The target was an acyl carrier protein from Streptomycetaceae.

Target sequence: MTETRNEVTRPSMTREEIVRALSDIVRDVTDLPSERIDENKAFVADLELDSLRMVQIVVAAEDRFGVTISEEKAWELRTVADAVTWIQDALEPAATHPEHRSRTAGPATSPATGDDR

Starting antibody Fv, its heavy (H:) and light (L:) chains each numbered sequentially: VH: QVQLVQSGAEVKKPGSSVKVSCKASGYNFTRYGTHWVRQAPGQGLEWMGIIIVGLGTLYYNQRFKGRVTITADESTSTAYMELSSLRSEDTAVYYCARSRLLMLELGYWGQGTLVTVSS VL: DIVMTQTPLSLSVTPGQPASISCRSSQSVLMGGNNNMLHWYLQKPGQSPQLLIYKASNRYSGVPDRFSGSGSGTDFTLKISRVEAEDVGVYYCMQMVQSPFTFGQGTKLEIK

The two are predicted to dock like this:
Amino acid sequence: MTETRNEVTRPSMTREEIVRALSDIVRDVTDLPSERIDENKAFVADLELDSLRMVQIVVAAEDRFGVTISEEKAWELRTVADAVTWIQDALEPAATHPEHRSRTAGPATSPATGDDR
Amino acid sequence: QVQLVQSGAEVKKPGSSVKVSCKASGYNFTRYGTHWVRQAPGQGLEWMGIIIVGLGTLYYNQRFKGRVTITADESTSTAYMELSSLRSEDTAVYYCARSRLLMLELGYWGQGTLVTVSS
Amino acid sequence: DIVMTQTPLSLSVTPGQPASISCRSSQSVLMGGNNNMLHWYLQKPGQSPQLLIYKASNRYSGVPDRFSGSGSGTDFTLKISRVEAEDVGVYYCMQMVQSPFTFGQGTKLEIK
Repeated sequence: MTETRNEVTRPSMTREEIVRALSDIVRDVTDLPSERIDENKAFVADLELDSLRMVQIVVAAEDRFGVTISEEKAWELRTVADAVTWIQDALEPAATHPEHRSRTAGPATSPATGDDR
Repeated sequence: QVQLVQSGAEVKKPGSSVKVSCKASGYNFTRYGTHWVRQAPGQGLEWMGIIIVGLGTLYYNQRFKGRVTITADESTSTAYMELSSLRSEDTAVYYCARSRLLMLELGYWGQGTLVTVSS
Repeated sequence: DIVMTQTPLSLSVTPGQPASISCRSSQSVLMGGNNNMLHWYLQKPGQSPQLLIYKASNRYSGVPDRFSGSGSGTDFTLKISRVEAEDVGVYYCMQMVQSPFTFGQGTKLEIK
């Protein structure tokens, strides 16, 4: 196998890579042991995260993954798996389906209506 | 347009309680944090706490532990802050403010409510 | 609690001249890689505070471009390139990285 044969592959993050990165964020924010954090855990119900911790996770995830999570979307991402799936979709190249790009046009999200007064 | 309108000024005696209201309009009240911030005469700003109705979230600055109660009425889009066991040093203007993205920057502020505690 | 320290506490400026206000936190206000949870407010005489700069360097909507913010971690600066009469008031920095959220003591800006 030669270098010329394998050029220009731009793989997106795998689901496993996203799970690990998001779990690291949750651990850094909460000091929870890594074994308590897996895809099936609900942020509030299982990990017992309060809204300050949730804001910290959202901000860190936006920075780490280069995505924008609206207020509405943050509400909809109840489990680690929900967040991982959404991030995975948001990171997919435009060649797949652009409506799931990193943007969240959640209706009530509109700090956009007044945030730039 | 986003608006926060607070209840009027109050004069209270030491040892009593005060309850200040903050009526929100122009946005989905349950989806945003409502903060309370106070300012004593000639002094700076002091954060008191936050409520986020849609998340069932309620935080207090521990400095006010046991004296502050923050509530909301979703049906009227109104937040309330009650401060009990009032002392003269509680004389201040009390502000409500709305955060963006849960608990981020305070982009919208109420007009303030003066509470005077004197004998 | 994160203590926010502003300097100077008072500033008199000739119209058209620059002004600079420093804010230092006792702990880092950085959240995630590059998110400095440090905001600047102006409280004009007799008014509620109004947001000027969010996350250290982002100008809020409607804020003139003569206002700019810089800094990271624990040391932040608000600059006004040419002070105008409408800029009079008290300037506050605020951290929102850790509860309880805390403000600096304020910097009063006056016109000479």

All complexes described here were modeled, and all binding outcomes are predictions rather than measurements.

## Variant 1: H:L101Y and L:F101G

Between the starting sequence, which served as the first parent, and the H:L101Y/L:F101G variant, neither was predicted to be the better binder. In CDR-H3, H:Leu101 had rested against target Glu71 and hydrogen-bonded to it through the backbone. In a shifted pose, the tyrosine lay against Glu71 and Trp75 and bonded to the Trp75 backbone instead. The glycine in CDR-L3 gave up only a marginal contact with target Leu52. Neither change was kept.

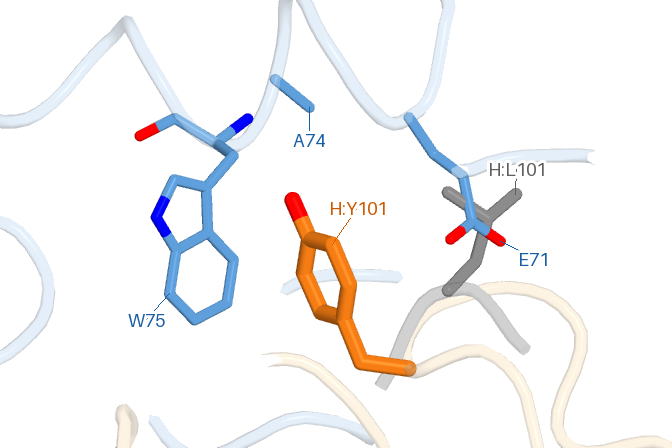
H:L101Y near target Glu71, Ala74 and Trp75, with the parent laid onto the new pose, the old side chain gray, the new one orange and target residues blue. Here and below, any dashes link polar atoms that lie close in one sampled model; only those that persist from model to model count as bonds in the text.

## Variant 2: H:L55Y

Once H:L55Y was made, the antibody was predicted to grip the target more loosely than the parent sequence did. H:Leu55 in CDR-H2 had nestled against target Ser51 and Trp75, whereas the variant could not be placed reliably. A large, rigid ring may have fitted this space poorly. Leucine stayed.

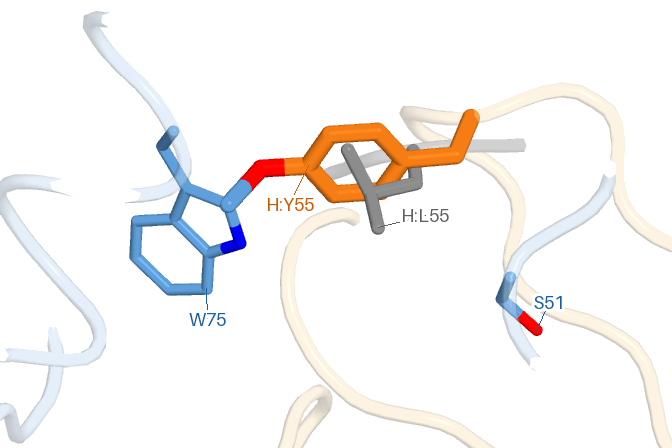
H:L55Y beside target Ser51 and Trp75.

## Variant 3: L:G32M

With L:G32M, predicted binding appeared diminished. L:Gly32 in CDR-L1 had only grazed target Asp63, and the variant gave no trustworthy pose, so the contacts did not explain the loss. The change was dropped.

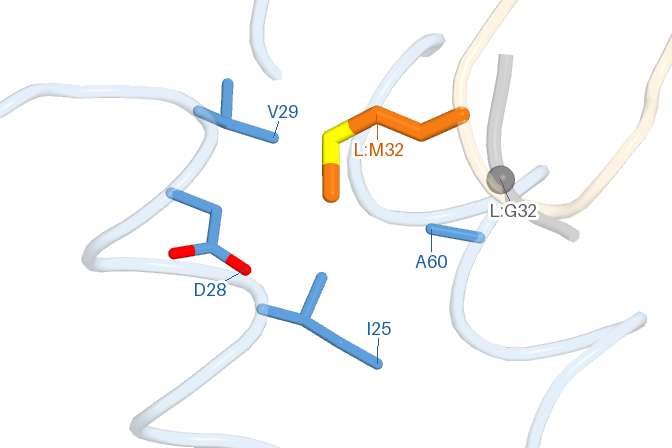
L:G32M with target Ile25, Asp28, Val29 and Ala60.

## Variant 4: L:M31V and L:S61D

Of the parent sequence and the L:M31V/L:S61D variant, neither emerged as the better predicted binder. Although the pose moved, the smaller valine preserved the CDR-L1 methionine's contacts with target Gln56 and Val59. In CDR-L2, L:Ser61 had touched target Arg117, but aspartate found no stable partner despite its complementary charge. The parent was retained.

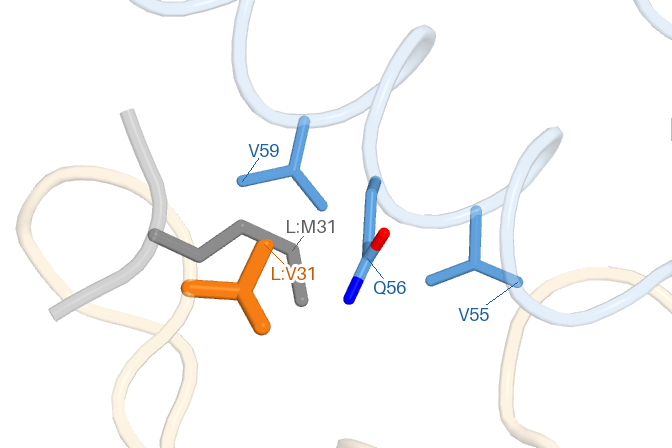
L:M31V near target Val55, Gln56 and Val59.

## Variant 5: H:L102D and H:Y108N

After H:L102D and H:Y108N, the modeled grip was looser than the parent's. In CDR-H3, H:Leu102 had packed against target Val55 and Glu71, with a backbone hydrogen bond to the latter, while H:Tyr108 had leaned on target Arg117. The variant's placement was uncertain. An aspartate between a nonpolar valine and another acid would plausibly be costly, but losing the tyrosine could also have mattered. Both changes were discarded.

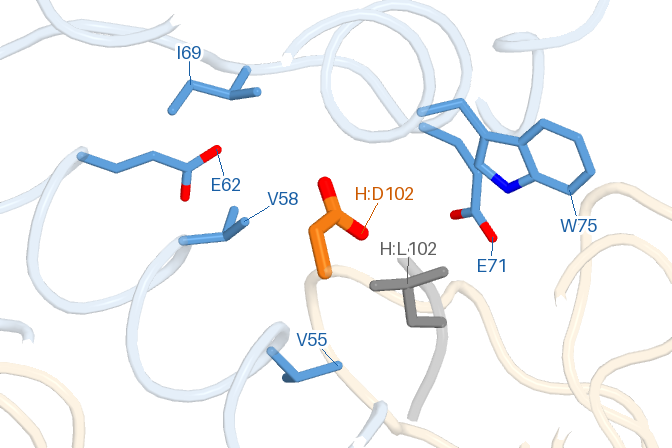
H:L102D laid onto the parent's pose, among target Val55, Val58, Glu62, Ile69, Glu71 and Trp75.

## Variant 6: H:L101E

In the presence of H:L101E, computed binding appeared weaker. Leucine had sat against target Glu71, and no dependable pose emerged with glutamate. Since uncharged tyrosine had been tolerated here in variant 1, repulsion between the two acids was a reasonable inference. Leucine remained.

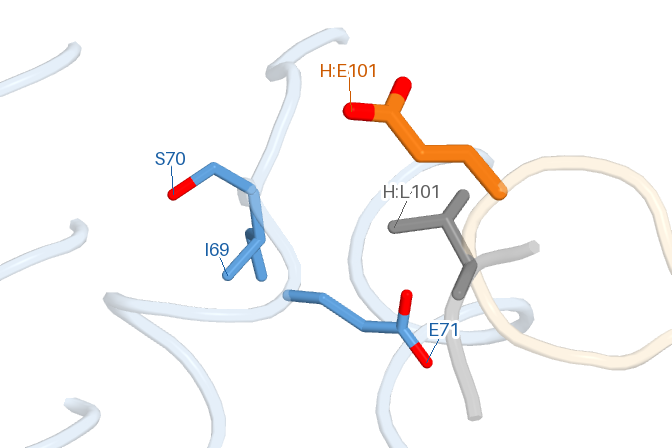
H:L101E near target Ile69, Ser70 and Glu71.

## Variant 7: L:G33P

Between the parent sequence and the L:G33P variant, the prediction favored neither. The backbone of L:Gly33 in CDR-L1 had hydrogen-bonded to target Asp63; proline, which lacks an amide hydrogen, merely brushed it. As the pose shifted, L:Met31 left target Val59 and H:Ile52 reached target Trp75, perhaps offsetting the losses. Glycine was kept.

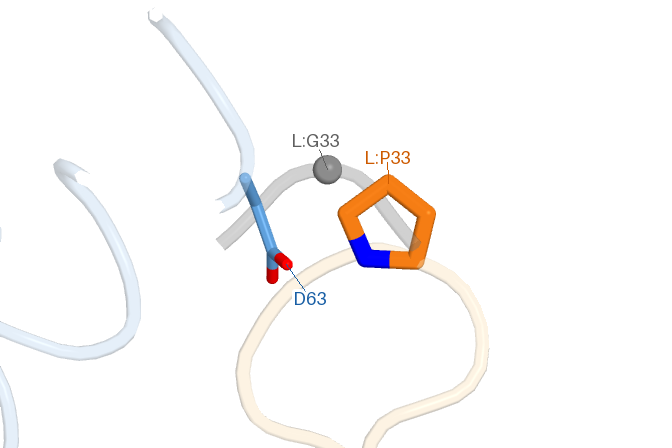
L:G33P beside target Asp63.

## Variant 8: L:V97I

Once L:V97I was made, the antibody was expected to hold the target about as tightly as the parent did. The pose moved, but both side chains at this CDR-L3 position only skimmed target Leu52 and Gln56, so the extra carbon added no real packing. The change was not adopted.

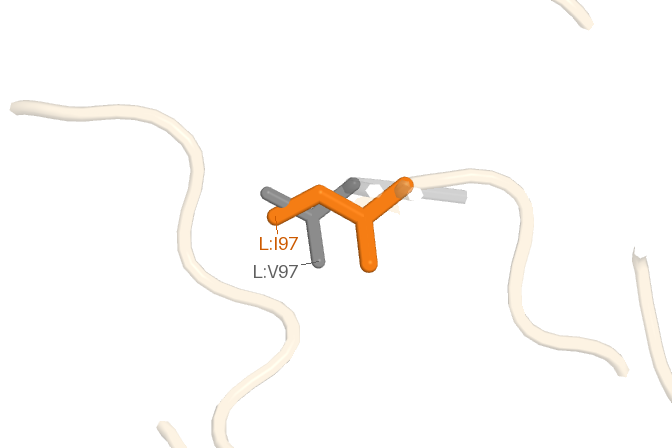
L:V97I, with no target residue close enough to be drawn.

## Variant 9: H:R31L and H:M103T

With H:R31L and H:M103T together, predicted binding appeared reduced. H:Arg31 in CDR-H1 had lain against target Trp75, and H:Met103 in CDR-H3 against target Ser51 and Leu52. Arginine's flat, charged end often pairs well with an aromatic ring, so its removal may have hurt. Without a reliable pose or separate tests, however, neither change could be blamed, and neither was kept.

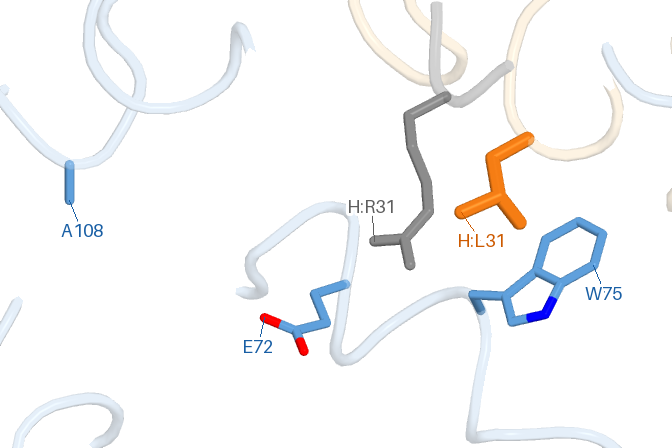
H:R31L with target Glu72, Trp75 and Ala108.

## Variant 10: H:M103E

Of the parent sequence and the H:M103E variant, the better predicted binder was the variant, by a wide margin. Methionine had pressed against target Ser51 and Leu52, whereas glutamate, in a shifted pose, made only glancing contact with target Glu71. That contact could not explain the gain. Removing methionine may instead have let the antibody settle more favorably. This variant became the parent sequence.

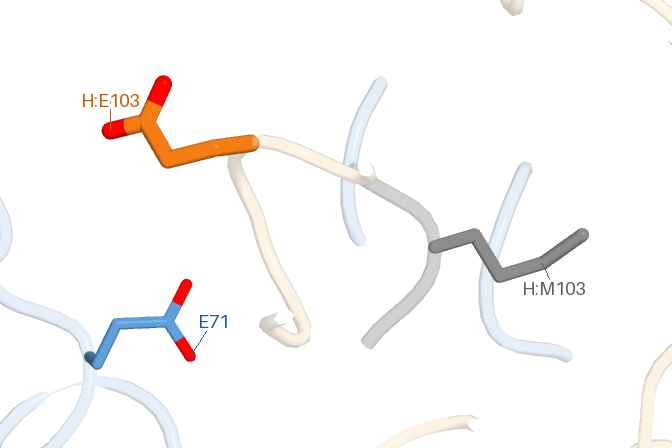
H:M103E near target Glu71, with the parent laid onto the new pose.

## Variant 11: L:M37F and L:S99Y

Once L:M37F and L:S99Y were made, the antibody was predicted to grip more tightly than its parent. L:Met37 in CDR-L1 had lacked a consistent contact, but phenylalanine reached target Val55 and Val59. In CDR-L3, tyrosine packed against target Leu52, which serine had scarcely reached. H:Leu104 also gained contact with target Val55, while L:Met31 lost Val59. The rings probably covered this nonpolar helical surface more fully, though their separate contributions were unknown. Both were carried forward.

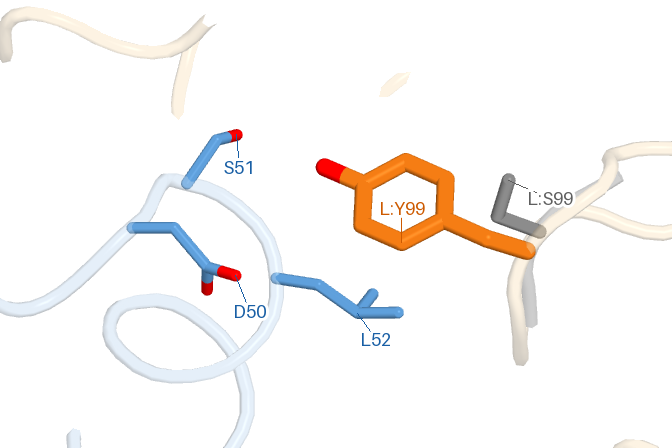
L:S99Y beside target Asp50, Ser51 and Leu52.

## Variant 12: H:G54I and H:L55N

In the presence of H:G54I and H:L55N, modeled binding appeared diminished. Within CDR-H2, isoleucine hardly touched target Trp75, like the glycine before it. Asparagine retained leucine's contact with Trp75 but lost target Ser51, as did H:Ile52. Poorer packing around Ser51 was a plausible cause, although the two changes were not separated. The parent stood.

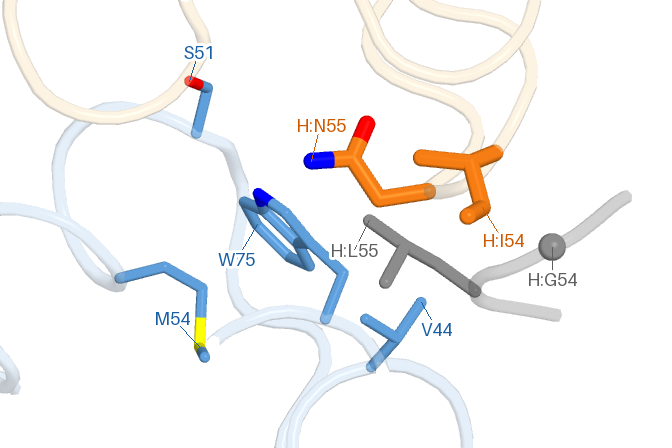
H:G54I and H:L55N with target Val44, Ser51, Met54 and Trp75.

## Variant 13: H:L101R and L:Y99E

Between the parent sequence and the H:L101R/L:Y99E variant, the better predicted binder was the parent. Arginine preserved leucine's backbone bond to target Glu71 and its packing against Trp75. Glutamate still met target Leu52, as tyrosine had, but brought a negative charge close to target Asp50. H:Ile52 also lost target Ser51. Charge repulsion offered a likely, unproven explanation. Both changes were dropped.

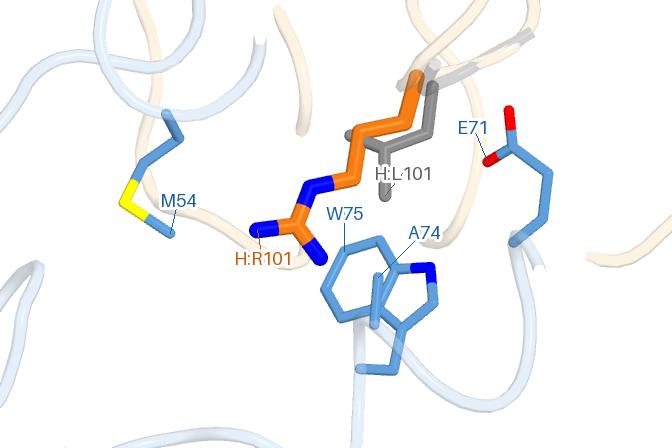
H:L101R near target Met54, Glu71, Ala74 and Trp75, with the parent laid onto the new pose.

## Variant 14: H:T57N

After H:T57N, the expected grip was about as tight as the parent's. H:Thr57 in CDR-H2 had already touched target Ser51 and bonded to its backbone. Asparagine kept those interactions, added another hydrogen bond to Ser51 and reached target Asp50; L:Tyr99 also bonded to Ser51. New hydrogen bonds often just replace bonds to water, which may explain the lack of benefit. Threonine stayed.

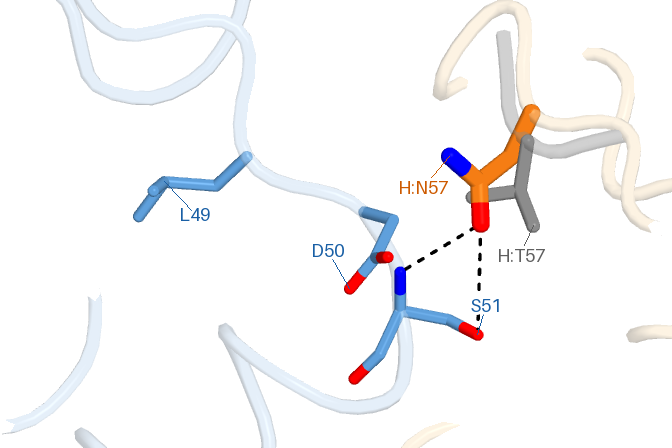
H:T57N near target Leu49, Asp50 and Ser51, with the parent laid onto the new pose.

## Variant 15: L:M31Y

With L:M31Y, predicted binding appeared unaffected. Methionine had covered target Val55 and Gln56, while tyrosine covered Gln56 and Val59. Because L:Phe37 lost Val59 at the same time, the ring seemed to redistribute packing without adding to it. The parent was retained.

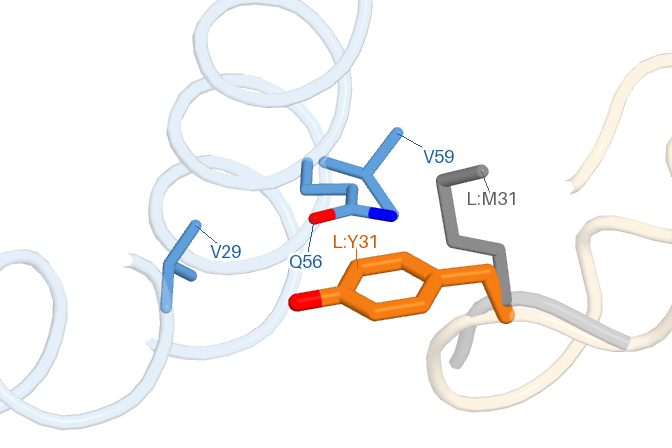
L:M31Y near target Val29, Gln56 and Val59, with the parent laid onto the new pose.

## Variant 16: H:I52T and H:E103T

Of the parent sequence and the H:I52T/H:E103T variant, the variant was predicted to bind better. H:Ile52 in CDR-H2 had simply rested against target Ser51, whereas threonine hydrogen-bonded to it. Nearby, H:Thr57 gained a bond to Ser51 and contact with target Asp50, and H:Leu55 reached target Met54, although H:Leu102 lost target Ala74.

H:Thr103, like glutamate, only brushed target Glu71. The gain could have reflected a better polar match around Ser51, removal of a negative charge near Glu71, or both. The pair entered the parent sequence.

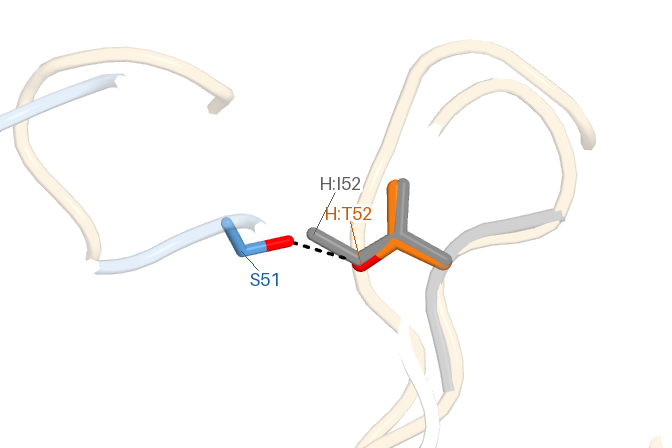
H:I52T beside target Ser51, with the parent laid onto the new pose.

## Variant 17: L:G32K and L:S61E

Once L:G32K and L:S61E were made, the computed grip roughly matched the parent's. Glycine had grazed target Val59 and Asp63, while lysine packed against Val59 and Ala60, so a long side chain could fit here in this parent. Glutamate lost serine's contact with target Arg117. Elsewhere, H:Leu102, L:Met31 and L:Tyr99 gained target Ala74, Val59 and Asp50, respectively, but L:Gly33 lost its bond to Asp63. Gains and losses may have canceled, and neither change was kept.

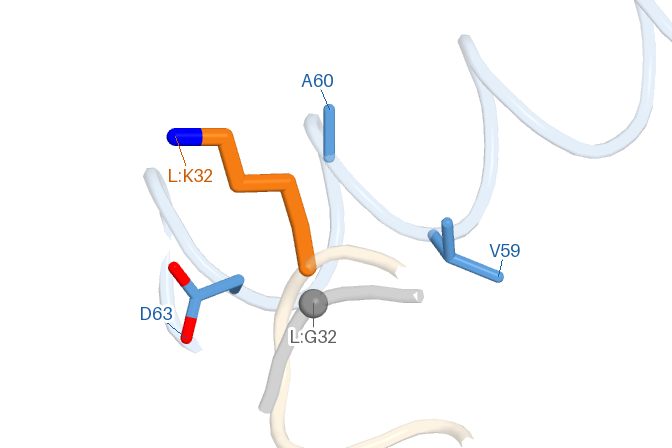
L:G32K near target Val59, Ala60 and Asp63.

## What the predictions favored

The best design was variant 16, predicted to bind far better than the start. It carried H:I52T, H:M103T, L:M37F and L:S99Y.

Final sequence: VH: QVQLVQSGAEVKKPGSSVKVSCKASGYNFTRYGTHWVRQAPGQGLEWMGIITVGLGTLYYNQRFKGRVTITADESTSTAYMELSSLRSEDTAVYYCARSRLLTLELGYWGQGTLVTVSS VL: DIVMTQTPLSLSVTPGQPASISCRSSQSVLMGGNNNFLHWYLQKPGQSPQLLIYKASNRYSGVPDRFSGSGSGTDFTLKISRVEAEDVGVYYCMQMVQYPFTFGQGTKLEIK

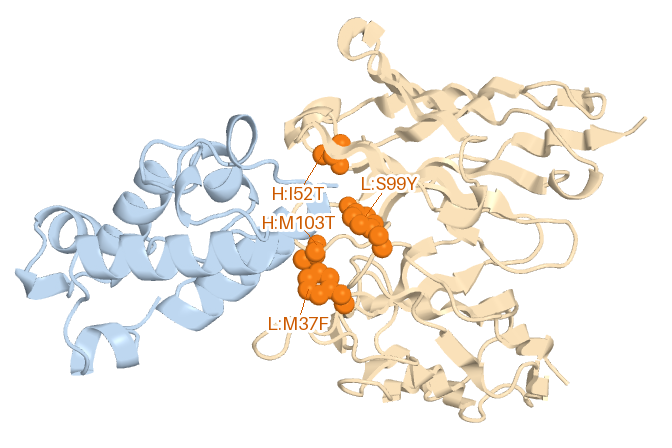
The final complex, with the target pale blue, the antibody pale orange and side chains that differ from the start as orange spheres.

The predictions favored nonpolar cover for the target's helical Leu52, Val55, Val58 and Val59. In the confidently modeled final complex, this came largely from aromatic L:Phe37, L:Tyr99 and L:Phe101, together with H:Leu102 and H:Leu104. Target Ser51 suited small hydrogen-bonding partners, H:Thr52 and H:Thr57, while target Trp75 was flanked by H:Arg31, H:Leu55 and H:Leu101. Target Glu71 took backbone hydrogen bonds from CDR-H3 and a salt bridge from H:Arg100, and H:Arg98 paired with target Asp116. At H:103, the favored designs had a polar residue making little contact in place of methionine.

The predictions argued against glutamate at H:101, tyrosine at H:55 and methionine at L:32. Less certainly, because the changes came in pairs, they also disfavored acids at H:102 and L:99, near target Glu71 and Asp50, and the replacement of H:Arg31 by leucine or H:Leu55 by asparagine.